The surface this binder covers is a mostly helical patch on the MTH538 TIR-like domain, bordered by loops and mixing charged, polar and hydrophobic side chains. The binder is a 64-residue miniprotein that meets it mainly with two helices. All structures and effects described here come from computation, not from experiment.

Target sequence: MVRKKVFVSYDHENDRQYRHMLEEWNTNPDFEFCFSSLSPNEVKKEDIMHAKEVITSKIKETDYTFVITGKDANKENKFHEDIGYRNWQNFEIAVSKANNKKLAGIKLNKKFESPQEIVGCGVKSAMSFTKEAILKALKDA

Starting binder sequence: KYFVEIIEKDGIVNAIFSDENGKPMFAPELGDLRSSAKSMIDDGMSIEEVKEFLEEYFDNNFEN

The two are predicted to dock like this:
């Protein structure tokens, strides 16, 4: 079976543990989904246009974008003007929408602010970080 | 309730899982947790941060 490819959108500083766990699930070849990510811990201003190109290319190769909403998911990036969006997660969501990718997510705490670009998209969100909840969110997308 | 202790020695990361009575835990999924612990540490997380995450993950994904 060809696995569905999932781009993981997350805030590296606060939420990288969740990305690592998702990618660990890839080690089971029978798992229906395969997670991948590009997470610039820090991108210098002169590298932003290249980073946008690399991220866009990666998203175009995937079937889904899975958005992790942690405490800083909608925090303004200091280079938001060069990115063209409030932060990298918002850029990734916008590119995913523009390329008709399926969107799913998880909100790590109900009080956390969702990235602006996902608001109103009808995204199915997992309610807990478990294999069952995340699989359901992806399958319902 | 489950507990995790992270031990890093000579570049090798091990995780020890135990129940509330201190008895070591063995399950097929524990290999995944050990591997992810190393990945998290290599990505700059502290041992305490990894310990807390894995304890929460284990509690949420496994019933005793």
């Amino acid at each position: 079976m060809v696995r569905k490819k999932v781009f993981v959108s997350y805030d590296h500083e606060n939420d990288r543990q969740y990305r690592h766990m998702l990618e660990e699930w890839n080690t089971n070849p029978d798992f229906e989904f395969c997670f991948s990510s590009l997470s610039p811990n820090e991108v210098k201003k002169e590298d932003i246009m290249h980073a946008k190109e690399v991220i866009t290319s990666k998203i175009k190769e995937t079937d889904y974008t899975f958005v992790i909403t942690g405490k800083d998911a909608n925090k303004e990036n200091k280079f938001h003007e060069d990115i063209g969006y409030r932060n990298w997660q918002n850029f990734e969501i916008a590119v995913s929408k523009a390329n008709n990718k399926k969107l799913a997510g998880i909100k790590l705490n109900k009080k956390f602010e969702s990235p602006q670009e996902i608001v109103g998209c009808g995204v199915k969100s997992a309610m807990s970080f478990t294999k069952e909840a995340i699989l359901k969110a992806l399958k319902d997308a | 309730k489950y507990f995790v202790e992270i031990i890093e020695k000579d570049g090798i990361v091990n995780a020890i899982f135990s129940d509330e009575n201190g008895k070591p835990m063995f399950a097929p999924e524990l290999g995944d947790l050990r591997s992810s612990a190393k990945s998290m540490i290599d990505d700059g997380m502290s041992i305490e941060e990894v310990k807390e995450f894995l304890e929460e993950y284990f509690d949420n994904n496994f019933e005793n």

At the start, the binder's first helix runs past the target's E24, M21 and H20, with binder D43 beside target H12 and R16. Its second helix presents F53, Y57 and N61 to a strip running from the target's Q17 to T130. Each variant carries substitutions in the binder and is compared with the baseline, the best design so far.

Versus the starting design, the N14E/D32Q/S36A/S39A variant is predicted to be the stronger binder. Binder D32 sits close to the target's E24, a pairing of like charges. Neutral Q32 removes that pairing and hydrogen-bonds to the target's T27 and the backbone of E24. Binder A36 adds contact with target M21, A39 stays against target H20, and position 14 has no steady contact. Charge relief is a plausible explanation, but no substitution is tested alone. All four enter the baseline.

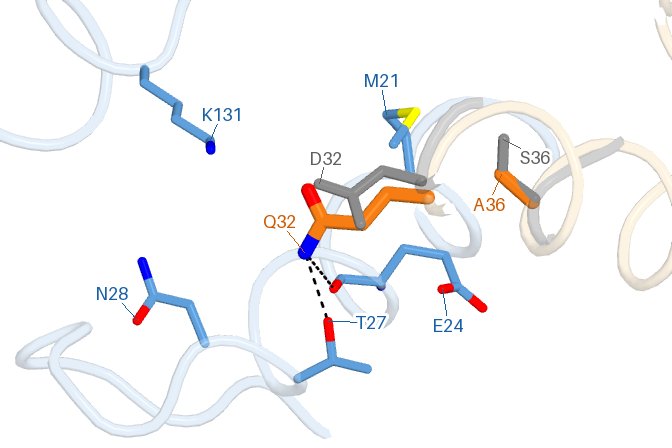
D32Q and S36A near target M21, E24 and T27, with old side chains in gray, new ones in orange and target residues in blue. Each close-up shows one of several predicted models, with close polar atoms joined by dashes; the text goes by what most predictions agree on, which may be fewer bonds.

For Q32M/M45F/N61I, the model gives greatly impaired binding. Methionine cannot reproduce binder Q32's hydrogen bonds and only grazes the target's E24 and T27. Binder I61 gives up the asparagine's hydrogen bond to the backbone of target F129, while F45 lies against target R16 and Q17 as methionine does. Binder D43 also trades its contact with target H12 for a salt bridge to R16. The lost polar contacts may explain the drop, and the baseline stays.

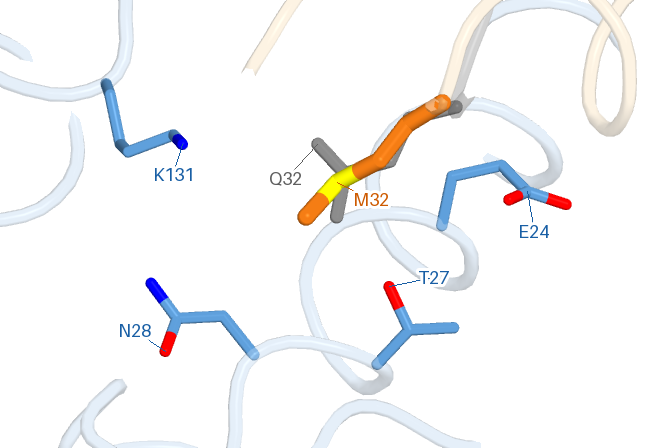
Q32M beside target E24, T27, N28 and K131.

Against the baseline, Q32D/M45F likely loses on predicted binding, and by a wide margin. The model cannot place this variant reliably, so its contacts are unknown. Aspartate would bring a negative charge back beside the target's E24. However, the starting design docks with that same aspartate, so the rigid ring at binder position 45 may share responsibility.

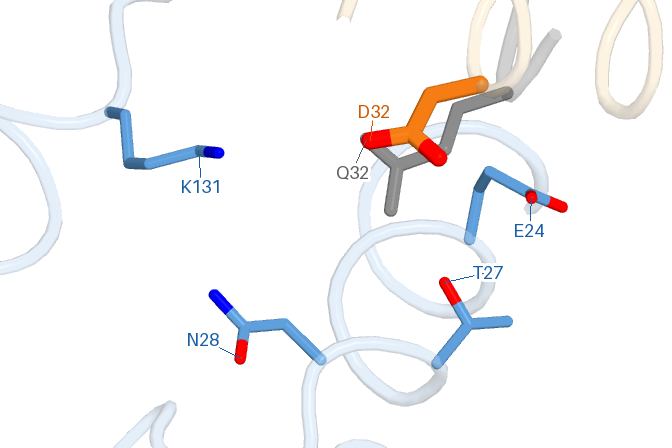
Q32D with target E24, T27, N28 and K131.

The A39H/D43S/M45E/N61T change seems to hurt predicted binding severely, leaving no dependable model of the complex. In the baseline, binder D43 hydrogen-bonds to the target's H12 and H20 and lies against R16. Serine is shorter and uncharged, and probably cannot span that site. The other substitutions also alter contacting residues, so the cause cannot be narrowed down.

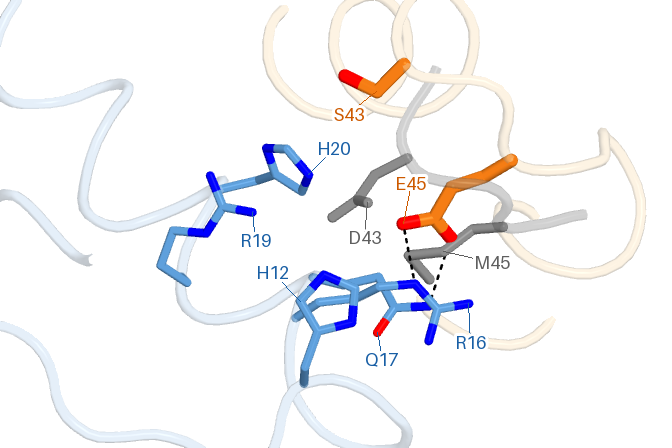
D43S and M45E near target H12, R16, Q17 and H20.

Here is what A39S/N61F does in the model: it lowers affinity. Binder S39 still touches the target's H20, but F61 finds no steady partner in place of F129 and T130. The binder also loses the hydrogen bond from Y57 to target W25 and the contact from A36 to target M21. An exposed backbone group on the target plausibly suits an amide better than a phenyl ring.

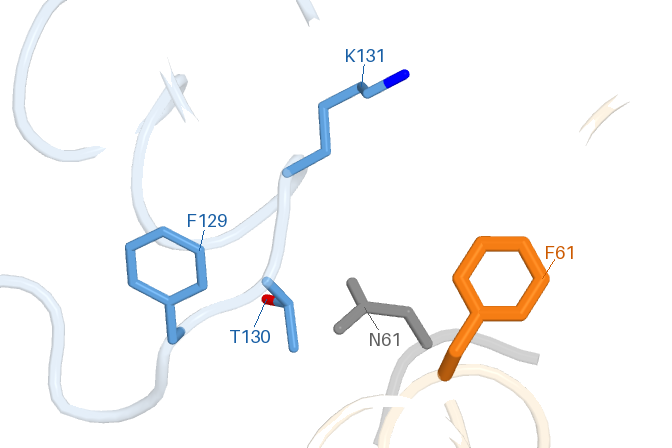
N61F beside target F129, T130 and K131.

Next to the baseline, F53L/N61H is predicted to be a much weaker binder, and its position on the target is uncertain. Binder F53 normally rests against the target's Q17, Y18 and M21. Leucine remains hydrophobic but lacks the broad aromatic face, and histidine places its polar atoms differently from binder N61. Either could matter.

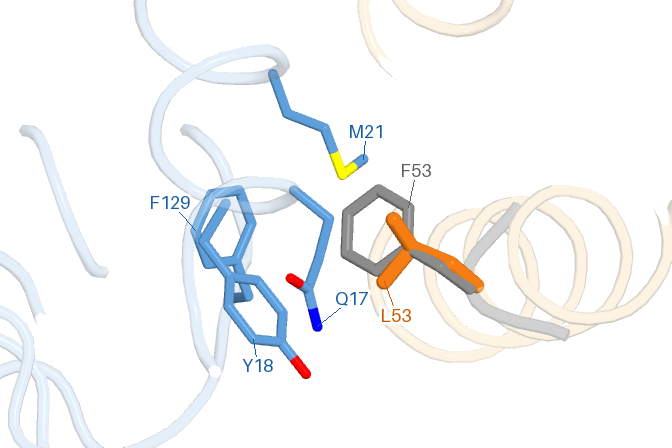
F53L among target Q17, Y18, M21 and F129.

For S35G/A39S/F62Y, the model gives essentially unaltered binding. Binder G35 gives up the serine's hydrogen bond to target E24, S39 stays against target H20, and position 62 makes no steady contact. Binder Q32 gains contact with target E24 and F53 with target F129, while D43 sits less snugly against target H12. The baseline is kept. Since A39S is tolerated here, N61F becomes the likelier cause of the loss in A39S/N61F.

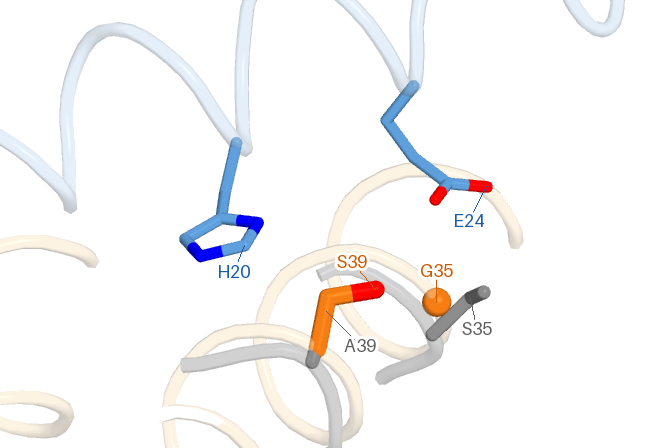
A39S and S35G next to target H20 and E24.

Against the baseline, A39L/N61M likely loses on modelled binding. The larger binder L39 reaches the target's E24 as well as H20, but binder L33 loses contact with target M21, and A36 with target E24. Leucine may be wedging the helix away. Binder M61, meanwhile, holds neither of the asparagine's contacts, which could also account for the result.

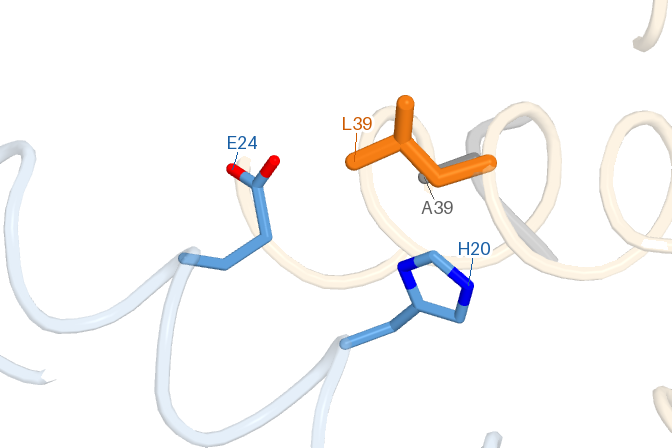
A39L next to target H20 and E24.

The M40Y/M45I/Y57H change seems to hurt greatly, with no trustworthy bound arrangement predicted. In the baseline, the binder's flexible M40 and M45 fit along the target's R16, Q17 and H20, while binder Y57 covers target M21, W25 and F129. A bulky ring, a branched side chain and a smaller polar ring may each fit these surfaces poorly.

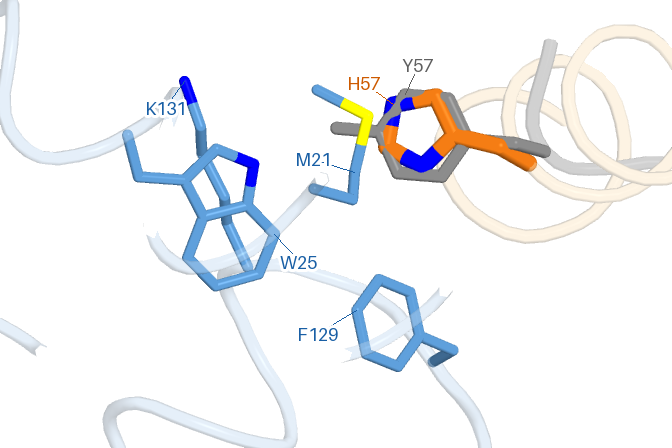
Y57H near target M21, W25 and F129, with the variant overlaid on the baseline's pose.

What does A27G/R34K/S35G/Y57F do to this binder? It lowers predicted affinity. Binder F57 keeps contact with the target's M21 and F129, but it lacks the hydroxyl that bonds to W25 and no longer lies against that residue. Binder Q32 gains contacts with target W25 and K131, evidently without compensating. Binder positions 27 and 34 have no steady contacts, and S35G has already appeared in a tie, so the missing hydroxyl is the leading suspect.

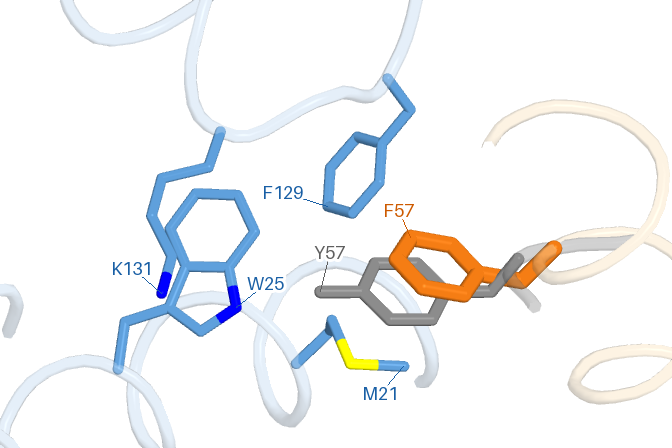
Y57F among target M21, W25, F129 and K131.

Compared with the baseline, M40L/D43A is expected to bind far more weakly, and the model settles on no convincing complex. Alanine removes the carboxylate through which binder D43 engages the target's H12 and H20. That is an obvious chemical cost, although branched leucine at binder position 40 might also sit badly against target Q17 and H20.

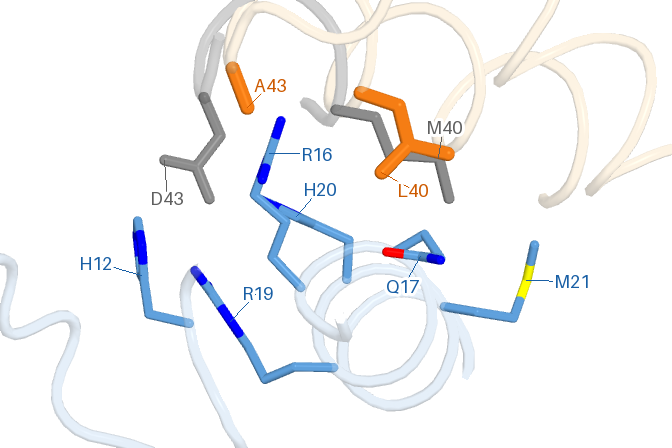
D43A and M40L near target H12, R16, Q17 and H20.

For D43Y/G44W, the prediction is sharply impaired binding, again without a reliable placement. Two large aromatics replace a compact acid and a loop glycine beside the target's R16. Lost charge, crowding or a strained binder loop could each contribute. Small and large replacements for binder D43 have now fared equally poorly, though always alongside other substitutions.

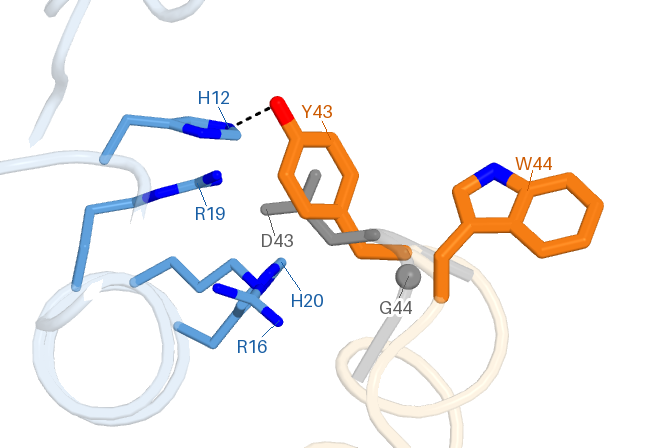
D43Y and G44W beside target H12, R16, R19 and H20.

Against the baseline, L33M/S35G likely wins on predicted binding. Both positions actually lose contact: binder M33 only brushes the target's M21, and G35 gives up the hydrogen bond to target E24. The gains lie elsewhere, as binder Q32 settles against target E24 and W25, and binder F53 reaches target F129. A small shift in seating may be responsible, but S35G also occurs in a tie and a loss, so it earns no separate credit. The pair joins the baseline.

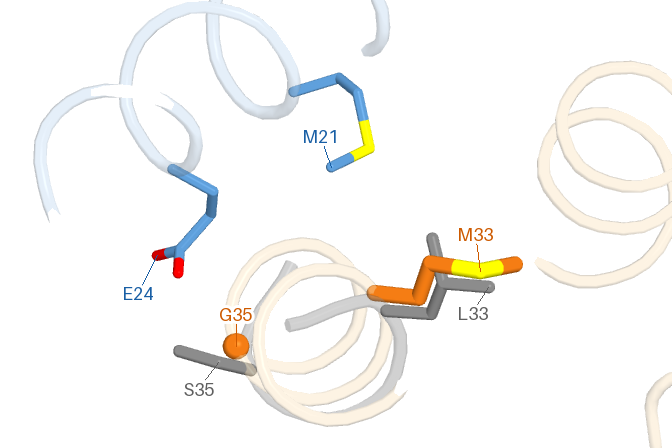
L33M and S35G near target M21 and E24.

The L30I/Y57H change seems to hurt modelled binding. Binder position 30 has no steady contact either way. Binder H57 leaves the target's M21, W25 and F129 and hydrogen-bonds to Y18 instead. Binder F53 and N61 also lose their hold on target F129, despite some new contacts along the first helix. Tyrosine may therefore help seat the whole second helix, and it is retained.

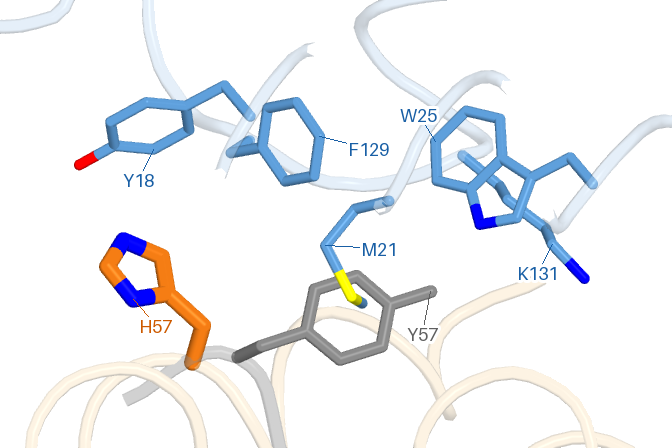
Y57H among target Y18, M21, W25 and F129.

Here is what E8V/F26Q/F58L does in the model: it raises affinity. These binder positions lie in a strand, a loop and the second helix, and none touches the target steadily before or after. The contacts do not explain the gain, though an effect on the binder's own fold is possible. All three are carried forward.

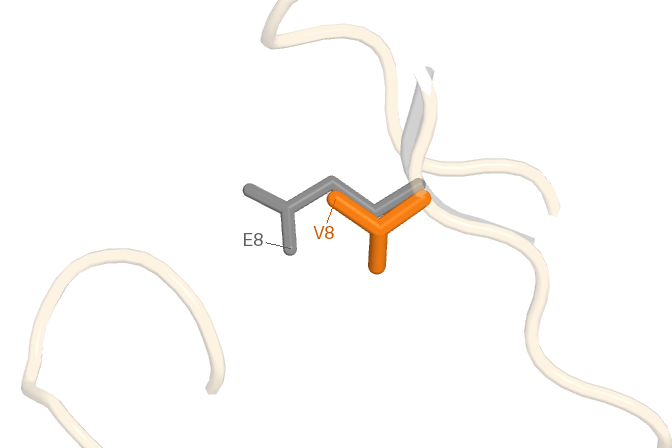
E8V, with no target residue near enough to be drawn.

Versus this baseline, Q32M/G35R/L54V/Y57L is predicted to be a far weaker binder. Binder R35 forms a salt bridge with the target's E24 and a hydrogen bond to T27, but M32 loses the glutamine's hydrogen bonds. Binder L57 keeps only target M21, V54 loses a faint contact with that residue, and F53 and N61 lose their links to target F129. The new salt bridge apparently cannot offset the other changes, so the baseline stands.

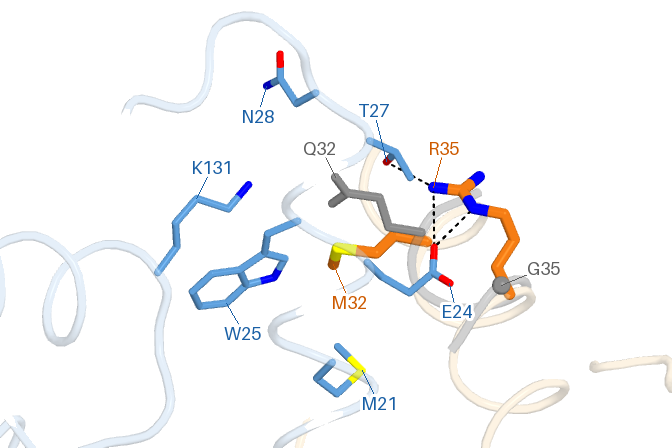
Q32M and G35R near target E24, W25, T27 and K131.

The best design overall combines N14E/D32Q/S36A/S39A, L33M/S35G and E8V/F26Q/F58L. It is predicted to bind far better than the start, with a confidently modelled interface.

Final binder sequence: KYFVEIIVKDGIVEAIFSDENGKPMQAPELGQMRGAAKAMIDDGMSIEEVKEFLEEYLDNNFEN

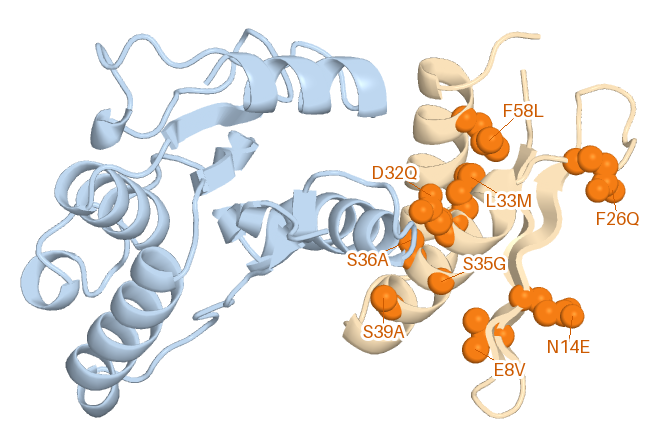
The final complex, with the target in pale blue, the binder in pale orange and side chains that differ from the start as orange spheres.

The predictions favor polar anchors around a hydrophobic center, although every inference rests on combined substitutions. On the binder's first helix, they favor a neutral amide, Q32, toward target E24 and T27, small residues at 36 and 39, and an acid, D43, toward target H12, R16 and H20. Flexible methionines at binder positions 40 and 45 suit the surface around target Q17. On the second helix, they favor aromatic F53 over target Y18 and M21, Y57 with its hydroxyl toward target W25, and N61 bonding to the backbone of target F129 and K131. They disfavor an acid beside target E24, extra bulk at binder position 39 or 44, and trading the hydrogen-bonding side chains at 32, 43, 57 or 61 for hydrophobic ones.